# Mutational analysis of a minibinder against RuvC

The target was RuvC, the bacterial endonuclease that resolves Holliday junctions.

Target sequence: MRVIGLDPGLRATGWGVIEAGSGQLRHVADGVLLTDAGRSLPERLVQIADGIGALIRAFAPAEAAVEETFVNRNPVSTLKLGQARGIALLVPAQAGIPVTEYLPNLVKKTVVGTGHAAKEQVQMMVRTLLPGAVLASADAADALAVAICHAHHRATRARLAGVPS

Starting binder, 76 residues: MSERERALREQLEALRDAGEISERTLTEILSRVAASPSGHLIVKNSNLDNPLFDDLPVEVQALLIRAREEARRARQ

This is the structural model for those sequences.
Amino acid sequence: MRVIGLDPGLRATGWGVIEAGSGQLRHVADGVLLTDAGRSLPERLVQIADGIGALIRAFAPAEAAVEETFVNRNPVSTLKLGQARGIALLVPAQAGIPVTEYLPNLVKKTVVGTGHAAKEQVQMMVRTLLPGAVLASADAADALAVAICHAHHRATRARLAGVPS
Amino acid sequence: MSERERALREQLEALRDAGEISERTLTEILSRVAASPSGHLIVKNSNLDNPLFDDLPVEVQALLIRAREEARRARQ
Repeated sequence: MRVIGLDPGLRATGWGVIEAGSGQLRHVADGVLLTDAGRSLPERLVQIADGIGALIRAFAPAEAAVEETFVNRNPVSTLKLGQARGIALLVPAQAGIPVTEYLPNLVKKTVVGTGHAAKEQVQMMVRTLLPGAVLASADAADALAVAICHAHHRATRARLAGVPS
Repeated sequence: MSERERALREQLEALRDAGEISERTLTEILSRVAASPSGHLIVKNSNLDNPLFDDLPVEVQALLIRAREEARRARQ
């Protein structure tokens, strides 16, 4: 089953696509959607939406996973991040794709084994768990980590609900 | 055709020649580029690693990414 992971950001939205099944994970693709800093906020949100929509059409993921970001001390930065995250939830939902959100510390704990993992530890574990992946950037690695986290937790949810995974 | 259009075509053909995209994918990309207005939306994808591709319609960029990753995986 194919999962798209999204790590939203107004400037850079990481994305990663994996195939999950039978206790195995396989890398499909990864990258970063970059918006044009010279454009207005509404135009940049359209850029994110169009990019995610095109990825969904190209890869046909069955489920989407989005990283939830902690509120930081800068209210303007927090609002802009929330706007990008809103687009990352909306577009898959409009396409009829189930969307699940994951806290950053759960993603890190699932992939690395600790919620306080450094970025380099996340990247290393993503490469280990997805042999043959050529990571486009740290943002892409983070998005793949979200997808991996989803694959692990969806299997647990399916088992508890009595549905085979 | 313009110098930019020639450079773009040459880069896409080089991908086909290297086995990174198929002839069918090359034809589809060229058709979509010809039919699409020049990009009003810039979605850079660092997986493509080519500035000529940054201005392509986002649908074309996603198709390129998929085709290249499928070709790379098939070689493994």

The site combined a target helix (Gln47 to Phe59), strands bearing Trp15 and Arg26 to Leu34, and neighbouring loops. The binder approached it with a short strand, flanking loops and its third helix. All structures and binding outcomes here were computed, and none was measured. Each variant was made from the running best and compared with it; mutated residues are always the binder's.

## Asn45→Met and Asn47→Tyr

The predicted annotation for Asn45→Met with Asn47→Tyr was strongly affinity-reducing. In the binder's loop, Asn45 had grazed target Trp15 and Gly31, while Asn47 had no stable contact. No reliable pose emerged, so any penalty for making this polar loop more hydrophobic remained conjecture.

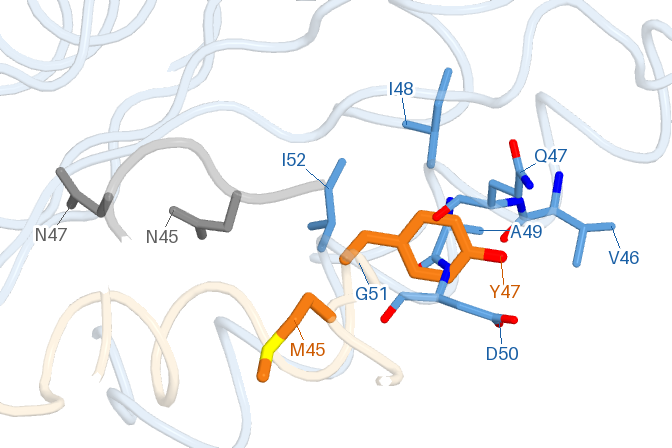
Asn45→Met and Asn47→Tyr overlaid on the earlier pose near target Gln47 and Asp50, with old side chains gray, new ones orange and target residues blue. Throughout, dashed lines are the polar contacts of just the one model drawn; a bond that most other predictions lack is treated as absent in the text.

## Leu41→Asn and Ala62→Val

The variant carrying Leu41→Asn and Ala62→Val was predicted to be sharply affinity-lowering. Loop residue Leu41 had rested on target Gln47, and helical Ala62 on target Ala54 and Leu55. The complex could not be modelled confidently; lost hydrophobic packing or crowding by the branched valine could have been responsible.

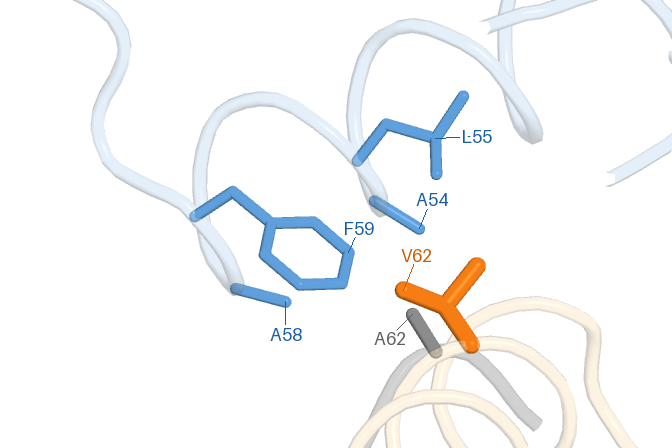
Ala62→Val beside target Ala54, Leu55, Ala58 and Phe59.

## Ser46→Leu and Ile65→Leu

With Ser46→Leu and Ile65→Leu, predicted binding got worse. Ser46 had lacked a regular partner, whereas Ile65, in the third helix, lay against target Trp15. Leucine branches differently and may have fitted that ring less well, although the pose was too uncertain to tell.

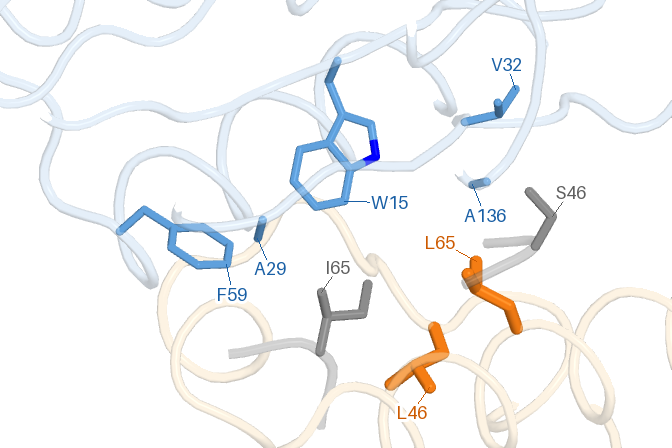
Ser46→Leu and Ile65→Leu overlaid on the earlier pose near target Trp15, Phe59 and Ala136.

## Leu41→Tyr, Asn45→Leu, Val58→Leu and Arg72→Val

Leu41→Tyr, Asn45→Leu, Val58→Leu and Arg72→Val together were computed to reduce affinity greatly. Helical Val58 had sat against target Asp50, Gly51 and Ala54, where a longer side chain might not fit, and Arg72 had hydrogen-bonded to the backbone of target Gly132. Without a dependable pose, these effects could not be separated from the loop mutations.

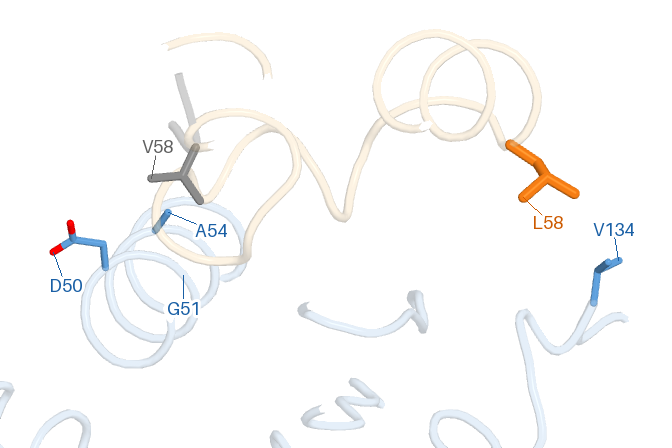
Val58→Leu overlaid on the earlier pose beside target Asp50, Gly51 and Ala54.

## Asn47→Ser, Glu59→Met, Ile65→Trp and Arg66→Gln

The variant combining Asn47→Ser, Glu59→Met, Ile65→Trp and Arg66→Gln was predicted to lower affinity severely. Glu59 had formed a salt bridge with target Arg57, and Arg66 had engaged target Phe59 and the Ala58 backbone. Methionine cannot form that bridge, and tryptophan may have crowded target Trp15, but no convincing pose was obtained.

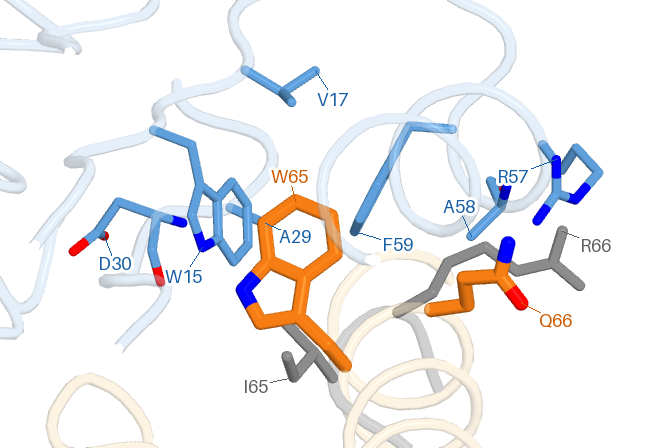
Ile65→Trp and Arg66→Gln overlaid on the earlier pose near target Trp15, Ala58 and Phe59.

## Leu41→Ala and Gln76→Asn

For Leu41→Ala and Gln76→Asn, predicted binding got better, and the variant became the running best. Alanine still packed against target Gln47, suggesting that leucine's bulk was unnecessary, while terminal residue 76 stayed without a stable contact. Binder Arg73 gained a hydrogen bond to the backbone of target Val28, which may have contributed.

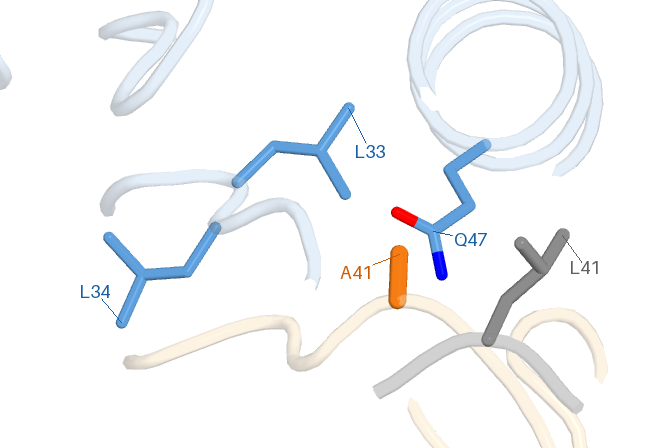
Leu41→Ala near target Leu33, Leu34 and Gln47, with the old binder overlaid on the new pose.

## Glu59→Gly and Glu69→Lys

The predicted annotation for Glu59→Gly with Glu69→Lys was strongly affinity-reducing. These helical glutamates had contacted target Ala54 and Arg57, and target Ala29, respectively. No trustworthy pose remained. Glycine removes the salt bridge and tends to weaken helices, while lysine adds positive charge facing an arginine-bearing surface; either could have mattered.

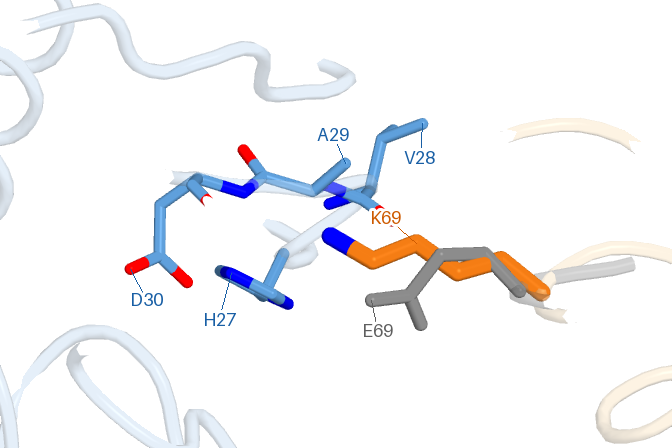
Glu69→Lys overlaid on the earlier pose beside target His27 to Asp30.

## Ala41→Pro, Arg66→Ala, Glu69→Asp and Arg72→Tyr

The variant with Ala41→Pro, Arg66→Ala, Glu69→Asp and Arg72→Tyr was predicted to be affinity-lowering. Proline only brushed target Gln47, and positions 66 and 72 lost their contacts. Binder Val58 left target Gly51, and Arg73 lost its hydrogen bond. These losses apparently outweighed a salt bridge from Asp69 to target Arg26 and new packing of Ser46 on target Ala136.

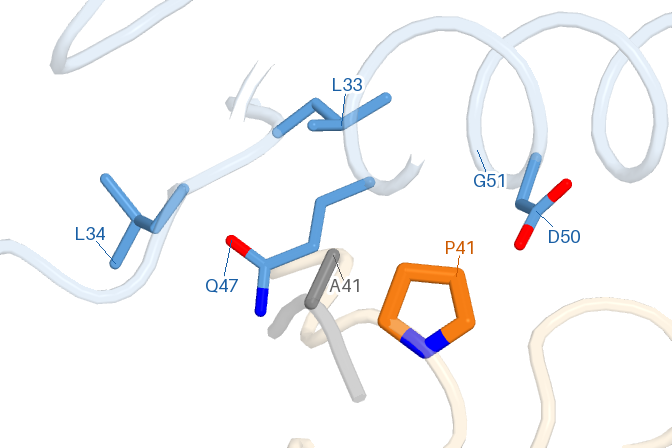
Ala41→Pro near target Leu33, Leu34 and Gln47.

## Val43→Pro, Val58→Asn, Leu63→Arg and Arg66→Tyr

With Val43→Pro, Val58→Asn, Leu63→Arg and Arg66→Tyr, predicted binding got much worse. Val43 had packed on target Trp15, whereas Leu63 scarcely reached target Ala58. Proline could have distorted the binder's strand, and asparagine would bring a polar group into Val58's close fit against the target helix. The pose was too doubtful to check either idea.

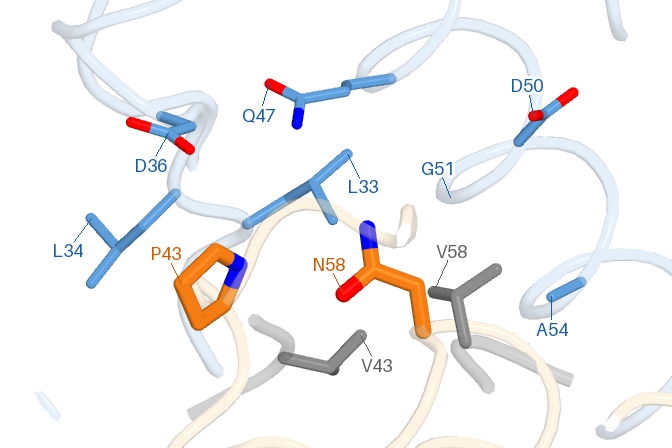
Val43→Pro and Val58→Asn overlaid on the earlier pose near target Leu33, Gly51 and Ala54.

## Asn45→Val, Leu63→Thr, Glu69→Gly and Arg72→Lys

Asn45→Val, Leu63→Thr, Glu69→Gly and Arg72→Lys were jointly computed to reduce affinity. Position 45 exchanged a hydrogen bond to the backbone of target Asp30 for packing on target Trp15, perhaps an unfavourable trade. Position 63 stayed marginal, Gly69 lost target Ala29, and Lys72 lost light contacts with target His27 and Gly132.

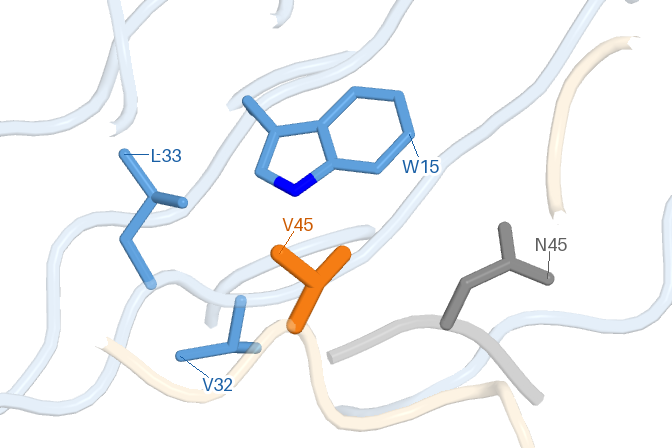
Asn45→Val near target Trp15, Val32 and Leu33, with the old binder overlaid on the new pose.

## Ala62→Met and Ile65→Leu

The variant carrying Ala62→Met and Ile65→Leu was predicted to be sharply affinity-lowering. Ala62 had fitted against target Ala54 and Leu55, and Ile65 against target Trp15. No reliable pose resulted. Both positions had been altered in earlier, weaker-ranked variants, consistent with little tolerance for new shapes on this helical face.

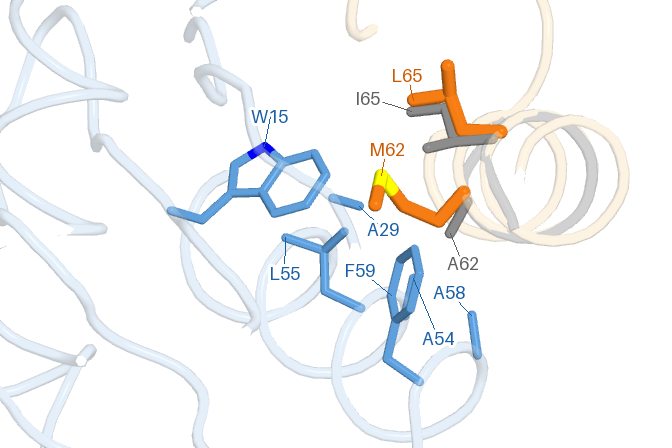
Ala62→Met and Ile65→Leu overlaid on the earlier pose near target Trp15, Ala54 and Leu55.

## His40→Asp, Val43→Ile, Ser46→Arg and Arg66→Ala

For His40→Asp, Val43→Ile, Ser46→Arg and Arg66→Ala, predicted binding improved, and all four were carried forward. Where histidine had grazed target Gln47, Asp40 formed a salt bridge with target Arg39, despite the nearby target Asp36. The larger Ile43 kept target Trp15 and reached Leu55, and Arg46 packed on target Val134. Ala66 retained packing on target Ala58 and Phe59, although the hydrogen bonds from positions 66 and 73 disappeared. Charge pairing and added packing plausibly compensated, but no mutation was isolated.

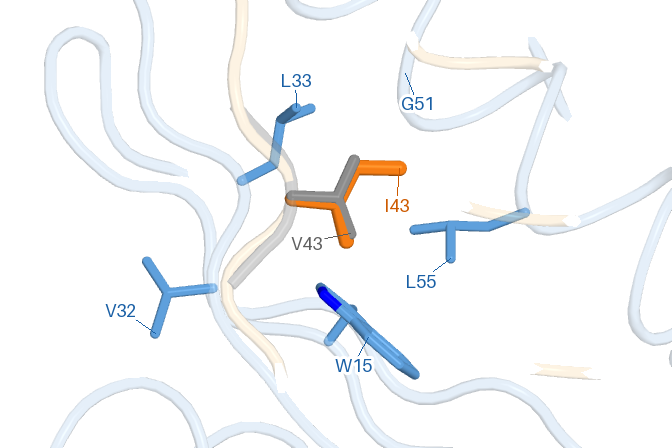
Val43→Ile beside target Trp15, Leu33 and Leu55.

## Asp40→Ala and Ala62→Ile

The predicted annotation for Asp40→Ala with Ala62→Ile was strongly affinity-reducing. Position 40 traded its salt bridge for a backbone hydrogen bond to target Gln47. Ile62 still touched target Ala54 and Leu55, but its bulk may have displaced the neighbouring strand and loop: binder Ile43 moved from target Trp15 and Leu55 to Leu33, Ala41 left target Gln47, and Ile42 met target Leu34.

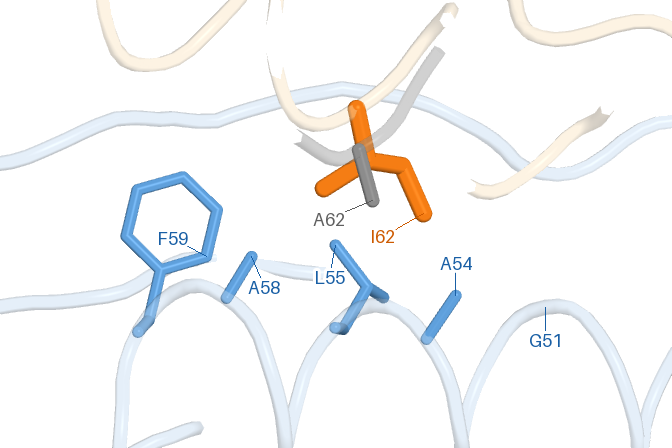
Ala62→Ile beside target Gly51, Ala54, Leu55 and Phe59.

## Ala41→Val, Arg46→Leu, Glu59→Asn and Ile65→Leu

The variant combining Ala41→Val, Arg46→Leu, Glu59→Asn and Ile65→Leu was predicted to lower affinity greatly. The original residues had contacted target Gln47, Val134, Arg57, and Trp15 with Phe59, respectively. No credible pose emerged, but losing the Glu59 salt bridge or reshaping Ile65 would fit the earlier results.

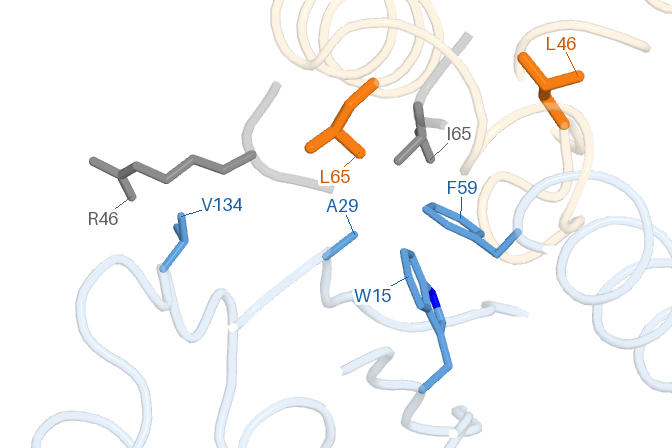
Arg46→Leu and Ile65→Leu overlaid on the earlier pose near target Trp15, Phe59 and Val134.

## Ala41→Val and Lys44→Glu

With Ala41→Val and Lys44→Glu, predicted binding got better, giving a new running best. Val41 stayed on target Gln47. In the strand, Glu44 kept the backbone hydrogen bond to target Val32 and the packing on Leu34, but no longer packed on Val32. Binder Ile42 and Ile43 gained target Leu34 and Leu33, while Ile43 lost target Leu55 and Glu69 lost target Ala29. Similar strand contacts had accompanied Asp40→Ala with Ala62→Ile, so they alone did not explain the gain.

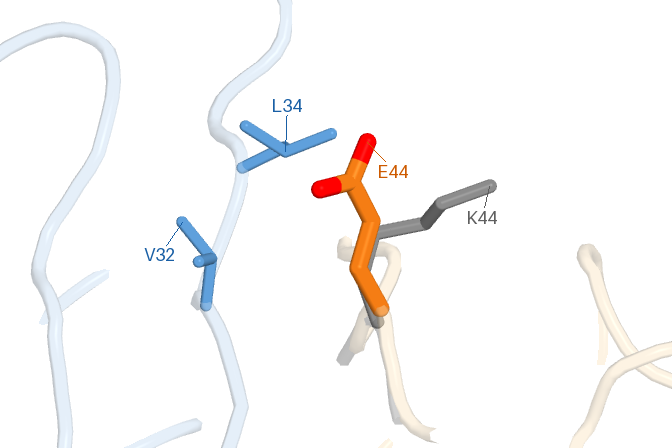
Lys44→Glu beside target Val32 and Leu34.

## Val41→Ala and Leu52→Gly

Val41→Ala with Leu52→Gly was computed to reduce affinity sharply. Position 41 still packed on target Gln47, and loop position 52 had no stable target contact before or after, so the contacts offered no explanation. Since Ala41 had been tolerated earlier, glycine may have loosened the binder's own fold.

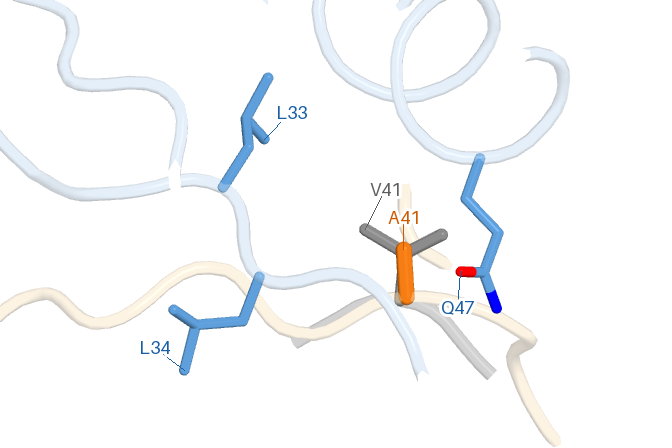
Val41→Ala near target Leu33, Leu34 and Gln47.

## Leu52→Gly and Asp54→Ser

The variant carrying Leu52→Gly and Asp54→Ser was predicted to be strongly affinity-lowering. Neither loop residue had made lasting contact with the target, yet the pose became unreliable. The recurrence of Leu52→Gly suggested, without proving, that this leucine supported the loop leading into the third helix.

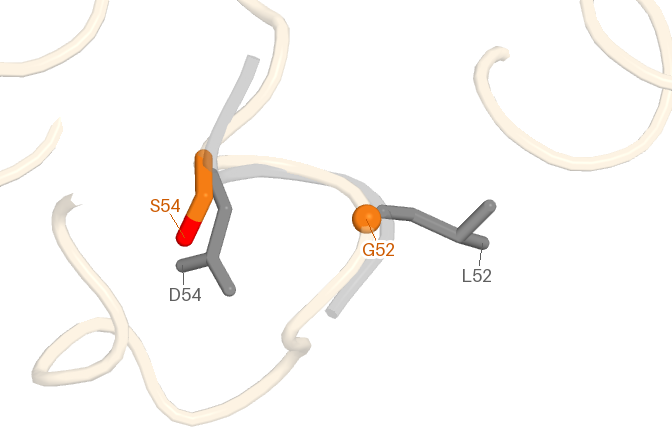
Leu52→Gly and Asp54→Ser overlaid on the earlier pose, with no target residue close enough to draw.

## The resulting design and the requirements of the site

The overall best carried His40→Asp, Leu41→Val, Val43→Ile, Lys44→Glu, Ser46→Arg, Arg66→Ala and Gln76→Asn. It was predicted to bind far better than the starting design, with a confidently modelled interface.

Final binder: MSERERALREQLEALRDAGEISERTLTEILSRVAASPSGDVIIENRNLDNPLFDDLPVEVQALLIAAREEARRARN

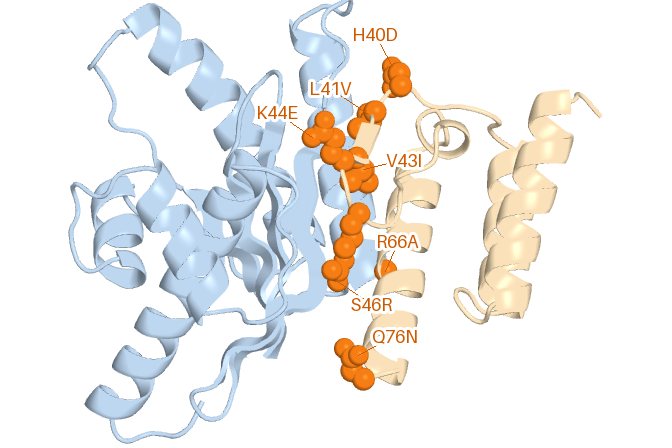
The final complex, with the target pale blue, the binder pale orange and side chains differing from the start as orange spheres.

The predictions favoured a binder strand paired with the target's, through backbone hydrogen bonds from Ile42 to target Leu34 and Glu44 to target Val32, with hydrophobic Ile43 against target Trp15 and Leu33. In the flanking loops, they favoured acidic Asp40 opposite target Arg39, a compact nonpolar residue at 41 on target Gln47, polar Asn45 at the backbone of target Asp30, and Arg46 on target Val134.

On the third helix, they favoured compact Val58 and Ala62 against the target helix, acidic Glu59 opposite target Arg57, and Ile65 on target Trp15 and Phe59. Alanine sufficed at 66. Although mutations always came in groups, the predictions argued against enlarging Ala62, replacing Val58, Glu59 or Ile65, making Asn45 hydrophobic, placing proline at 41 or 43, and putting glycine at 52, even though that position made no steady contact with the target.